# A helical minibinder against a Fusarium cyclin-domain protein

The target, a cyclin N-terminal domain-containing protein from Fusarium: MSSYSTVPPCHSVARPLTDAFVDLYFMNYITAMAADAVPYLHRHPKYSTETCSCSGALSIKNTLPSLSSFIRTLVMAFKLPRVVMVASAVYLGRWRLQHPGASGSTPSASYRLVLTSMIIAVKHLYDNPPPNARWVRFLHKNGIHHFNLEHINSMEMEMLHDLGWDIGMSPADVRRVSEPVLFVLGSELLNYAQQC

The starting minibinder, 79 residues long: MTEIEKQVYDIFKIAYALFKFAENIPDKSIEEFDKLAEEKLEEFIKKHKDPVAIEILKENIEDLRDLYLFLKKLDKEEQ

Co-folded model of the target and the binder:
Amino acid sequence: MSSYSTVPPCHSVARPLTDAFVDLYFMNYITAMAADAVPYLHRHPKYSTETCSCSGALSIKNTLPSLSSFIRTLVMAFKLPRVVMVASAVYLGRWRLQHPGASGSTPSASYRLVLTSMIIAVKHLYDNPPPNARWVRFLHKNGIHHFNLEHINSMEMEMLHDLGWDIGMSPADVRRVSEPVLFVLGSELLNYAQQC
Amino acid sequence: MTEIEKQVYDIFKIAYALFKFAENIPDKSIEEFDKLAEEKLEEFIKKHKDPVAIEILKENIEDLRDLYLFLKKLDKEEQ
């Protein structure tokens, strides 16, 4: 008799919030992995003609969003599903292990690595992926003009070569990149269900 | 876990804790949120020195702060 409740079922509300935090985890993971895989050597030329606190970084960095914002733009604007983020994380991990001590000569090096990993992931996972020209056009529409079609085509071929054309994923690969979030979510889902 | 994975895990835990602070404790003020966020950021910086990881956490905190303020606005409008 207590029973007319307009409150939605507990798990229906928790599911969208949980999905948002899982996506946040993978965006954070991809950001950190890419930055570590190709660290930009942060040197301030003492006599850079650009007057700022980081004048060398200013000339390039001012035209790029932060790496995390760049990745958020890719994921949100292209509506990339979680499976693409997981595949990208796996490819970045493989690339990183094969290139210890790599460093980028420009601030955009980690951006290129992420973008290329996502393009390869989409092409691997979907039967009719967008062509590279569509990625260029969409980036330009979102104010990111650092990549032309020739750059992206070259980057894709280099990344495929570096991965040895091994773009499959094992269950162990997926578990490795997912394990920390699965641990946290298992605990939180149990707590949420108990409240109901 | 690699050092990177530890950093991402710690960022995720902090973001989730701040969200649960805002969600599960009604009538908390934005000042209380900001104090907790500052404490967590300071703890993270002491443990992890990576500037990229610190930047990620700061951006996540700002996103959560904006969400918290939006939810508070909706809650007032229901009254």

The site is largely helical. Binder helix 1 lies along target residues L17, F21, Y25, Y29 and A32 and reaches P180, V184 and E188. Binder helix 3 meets the target's L24, N28, T31, A32 and A35, with polar contacts around S68 and R72.

All structures and outcomes here reflect a computational prediction of the interface, and none is a laboratory measurement. Each round alters the parent sequence, the best design so far, and is judged against it.

## Round 1: I56Y

I56Y ranks lower than the parent sequence. The helix 3 isoleucine rests against target N28, T31 and A32, whereas the tyrosine variant cannot be placed reliably. The ring may be too large for this spot, and I56 stays.

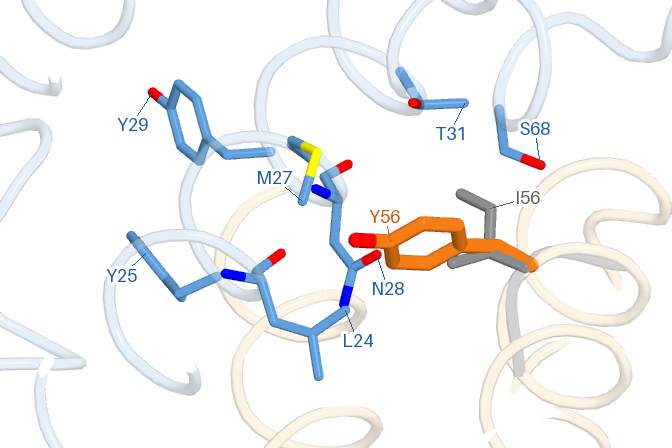
I56Y laid onto the parent's pose, with the old side chain gray, the new one orange and target residues, including N28 and T31, blue. Each close-up shows one of several predicted models, with close polar atoms joined by dashes; the text counts only contacts that most of the models share.

## Round 2: N60F

N60F is predicted to weaken binding and is dropped. On helix 3, N60 touches target L24 and hydrogen-bonds to target N28. Phenylalanine adds bulk and cannot make that bond, either of which could explain why the variant's position is uncertain.

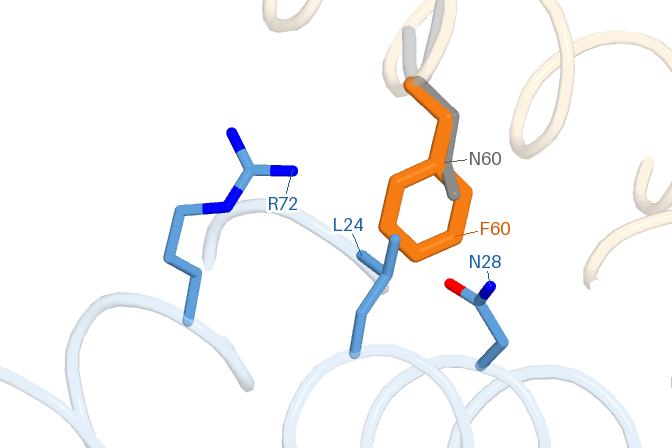
N60F superimposed on the parent's pose, beside target L24, N28 and R72.

## Round 3: V8W

V8W underperforms in silico. The helix 1 valine nestles among target Y25, N28 and Y29. Tryptophan yields no dependable model of the complex, suggesting too little room for an indole, so valine remains.

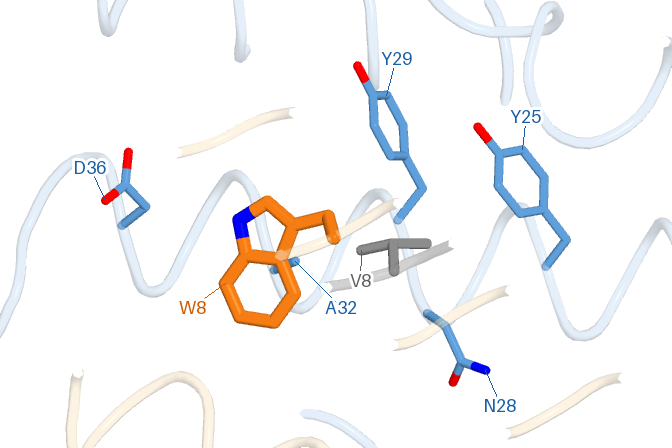
V8W with target Y25, N28, Y29, A32 and D36.

## Round 4: I4V

I4V ranks higher and enters the parent sequence. Near the start of helix 1, isoleucine contacts target A32, M33, D36 and R96; valine retains A32 and D36. The smaller branched side chain appears sufficient, although the contacts do not show why it does better.

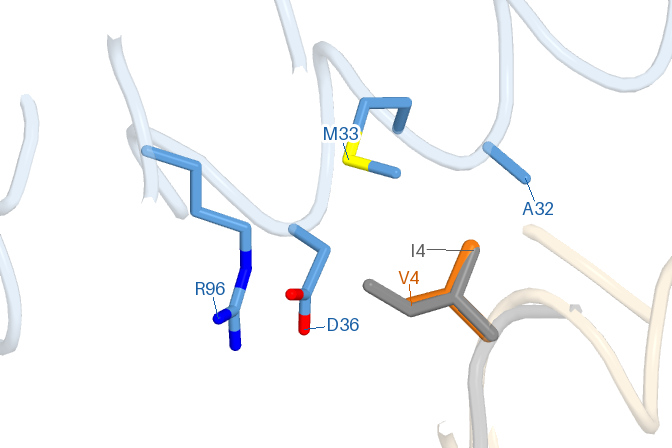
I4V with target A32, M33, D36 and R96.

## Round 5: E39K and D50N

Together, E39K and D50N are predicted to be beneficial, and both are carried forward. Neither position 39, in helix 2, nor position 50, in a loop, consistently touches the target before or after. The pair makes the binder's net charge more positive, but the contacts offer no explanation, and neither change can be credited alone.

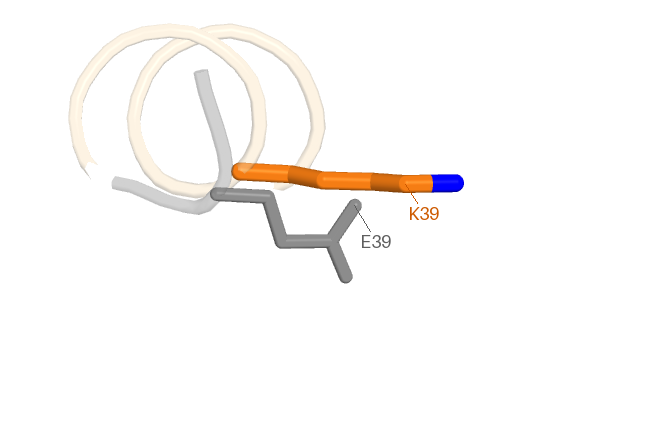
E39K, with no target residue near enough to draw.

## Round 6: F12A

F12A outperforms the parent sequence in silico and is kept. The helix 1 phenylalanine lies against target F21, Y25, V181, V184 and L185, while alanine only grazes F21 and Y25. Binder F19 also loses its contact with target F21. Lost packing does not explain a gain; possibly the ring crowds the interface.

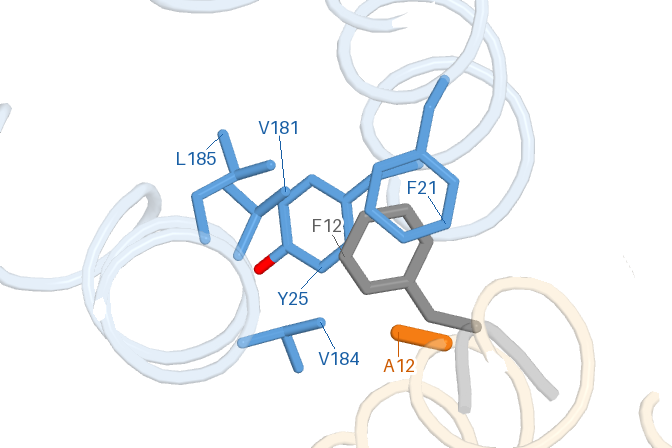
F12A among target F21, Y25, V181, V184 and L185.

## Round 7: E59Y

E59Y is predicted to be deleterious and is discarded. The helix 3 glutamate hydrogen-bonds to target S68, whereas tyrosine simply leans on it. An aromatic ring may be a poor match for this polar patch.

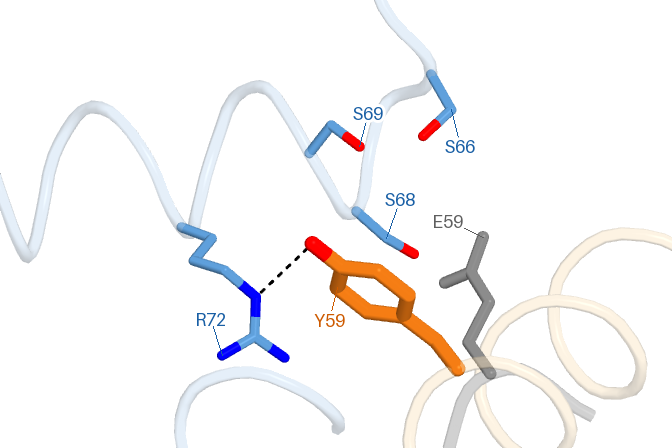
E59Y near target S66, S68, S69 and R72.

## Round 8: V4I and E23Q

Combining V4I with E23Q leaves the ranking about level, so the parent sequence stands. Isoleucine regains target M33, while at position 23 of helix 1, glutamine only brushes the target L17 that glutamate rests against. Since valine ranks higher in round 4, the changes might offset each other, but E23Q is not tested alone.

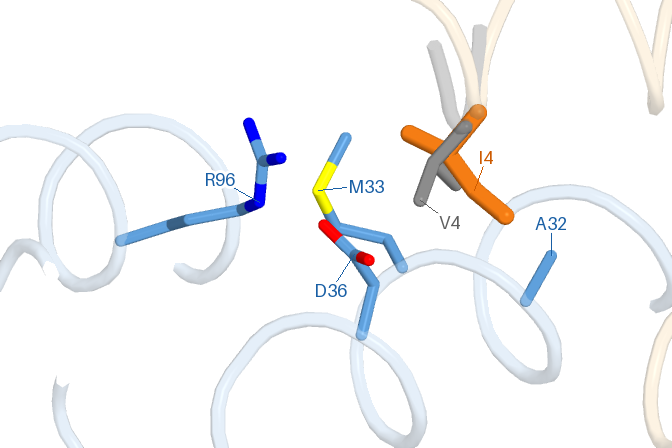
V4I with target A32, M33, D36 and R96.

## Round 9: Y9N

With Y9N, the design ranks far lower. The helix 1 tyrosine covers target P180, F183 and V184; asparagine scarcely reaches P180 and V184. Elsewhere, binder K13 gains contact with target V184 as binder Y16 loses it, and binder F19 regains target F21. A short polar amide probably cannot replace a ring on this hydrophobic patch, and Y9 is retained.

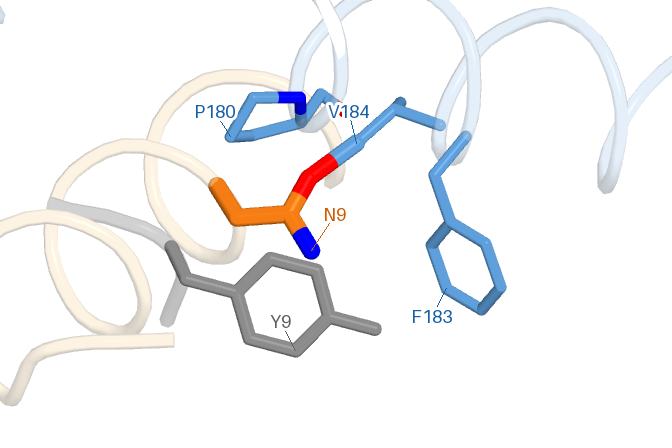
Y9N opposite target P180, F183 and V184.

## Round 10: E59Q

E59Q is predicted to be neutral and is not adopted. Glutamine gives up the hydrogen bond to target S68 and lightly touches S68 and R72. Neither that bond nor the negative charge seems essential when the replacement is polar and similar in size.

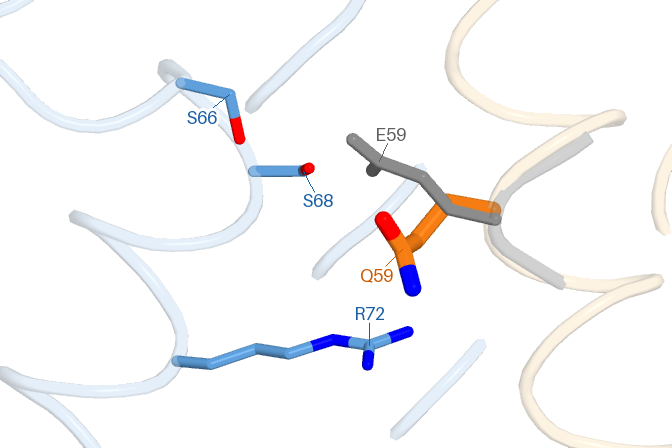
E59Q near target S66, S68 and R72.

## Round 11: Y16K

Y16K ranks about even with the parent sequence, which keeps tyrosine. From helix 1, both side chains contact target F21, V184 and E188. Lysine adds a hydrogen bond to the V184 backbone, and binder A12 settles against target Y25. Lysine's long hydrocarbon stem plausibly stands in for the ring.

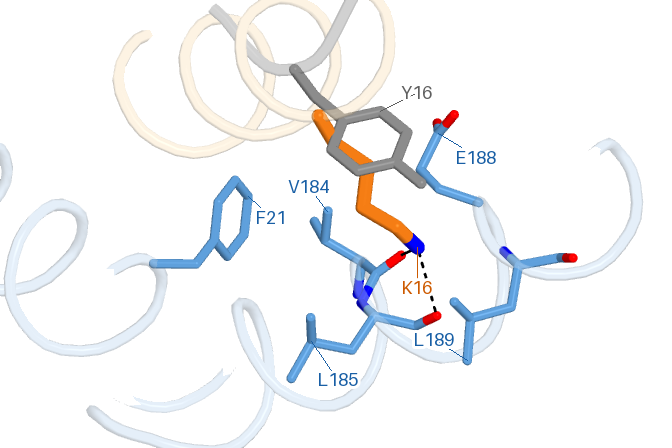
Y16K with target F21, V184, L185, E188 and L189.

## Round 12: E59L

E59L ranks lower and is set aside. Leucine cannot hydrogen-bond to target S68 and hardly meets it. Since glutamine also loses the bond without penalty, the likelier problem, shared with tyrosine, is nonpolar bulk in polar surroundings.

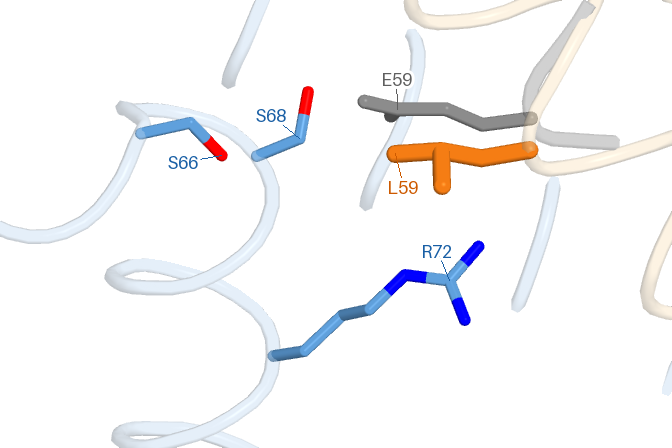
E59L near target S66, S68 and R72.

## Round 13: F19L

F19L is predicted to strengthen binding and joins the parent sequence. In the parent, this helix 1 phenylalanine contacts only target L17, while leucine engages both L17 and F21. A branched aliphatic side chain may fit these hydrophobic neighbours better than a flat ring.

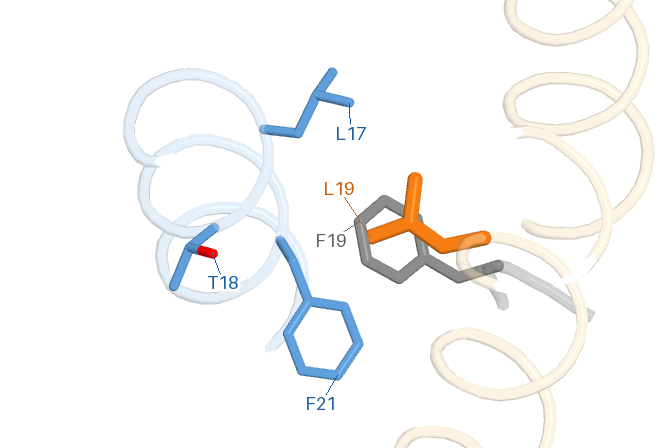
F19L beside target L17, T18 and F21.

## Round 14: A15N

A15N makes little difference in silico and is not kept. The helix 1 alanine skims target F21, asparagine sits more fully against it, and binder E5 picks up target M33. The cost of partly burying an amide may cancel the added contact.

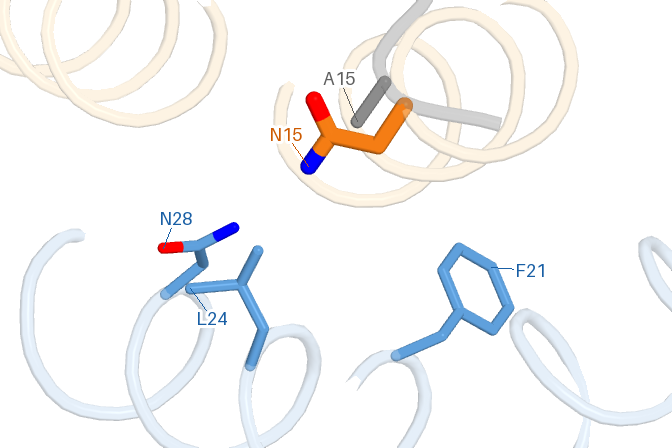
A15N with target F21, L24 and N28.

## Round 15: Y16S

Y16S underperforms in silico, so tyrosine stays. Tyrosine spans target F21, V184, L185 and E188. Serine keeps F21 and hydrogen-bonds to E188 but loses V184 and L185. Given that lysine is tolerated, reach across this surface seems to matter more than aromaticity.

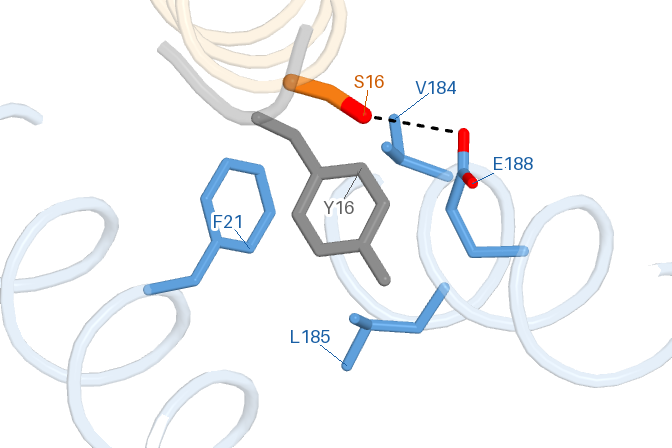
Y16S with target F21, V184, L185 and E188.

## Round 16: T2S and A22S

The pairing of T2S and A22S is predicted to be neutral, and neither is adopted. Binder loop position 2 remains at the fringe of target R96, and position 22 in helix 1 has no lasting target contact either way. Binder E5 gains target M33 while binder E23 loses target L17, with no evident net effect.

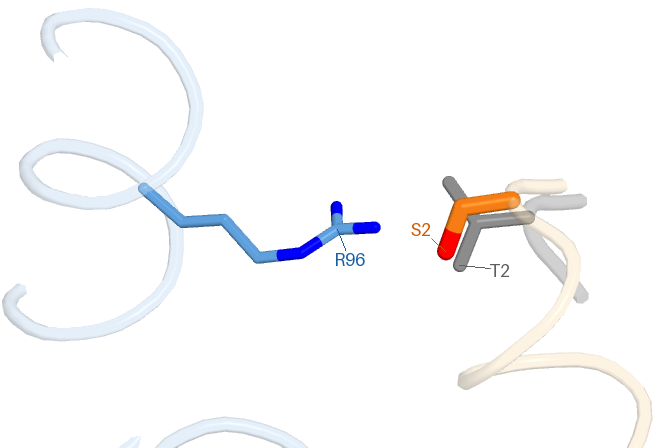
T2S beside target R96.

## Round 17: I56H

I56H is predicted to be strongly deleterious and is rejected. Isoleucine's fit against target N28, T31 and A32 gives way to a complex that cannot be modelled with confidence. Taken with the tyrosine result, this suggests a preference for an aliphatic side chain over rings bearing polar groups.

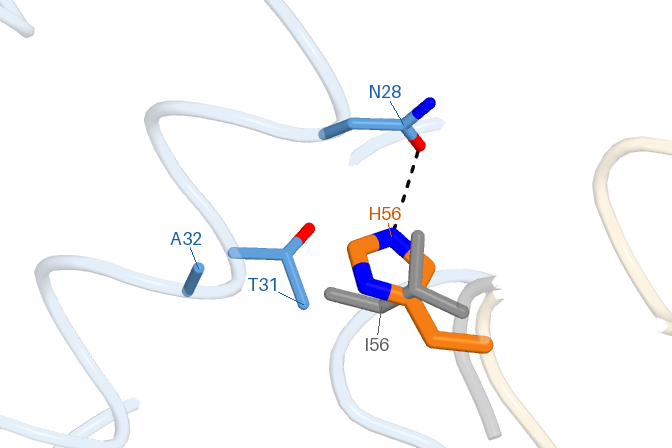
I56H with target N28, T31 and A32.

## The final design

The best design carries I4V, F12A, F19L, E39K and D50N. It ranks far higher than the start, and its interface is predicted with confidence.

Its sequence: MTEVEKQVYDIAKIAYALLKFAENIPDKSIEEFDKLAEKKLEEFIKKHKNPVAIEILKENIEDLRDLYLFLKKLDKEEQ

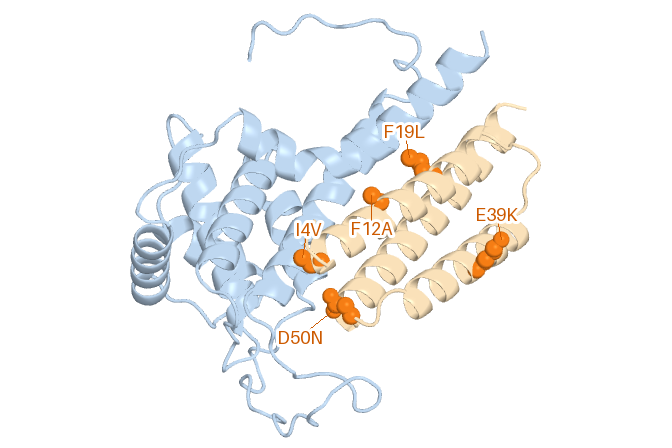
The final complex, with the target pale blue, the binder pale orange and side chains that differ from the start as orange spheres.

## What this target wants from a binder

On binder helix 1, the predictions favor compact side chains at V4, V8 and A12, tyrosine at position 9 over target P180 and V184, and leucine at 19 against target L17 and F21. Binder position 16 appears to need length, which tyrosine or lysine supplies.

On binder helix 3, they favor I56 against target N28, T31 and A32, N60 hydrogen-bonded to target N28, and glutamate or glutamine at 59. Binder E5 and D63 form modelled salt bridges with target R176 and R72, respectively, though neither is varied. Away from the interface, binder K39 and N50 are supported only as a pair.

The predictions disfavor large rings at binder positions 8, 56 and 60, leucine or tyrosine at 59, and short polar residues at 9 and 16, with the steepest losses for Y9N and I56H. More contact is not always favored: at position 12, alanine ranks above a phenylalanine that touches much more of the target.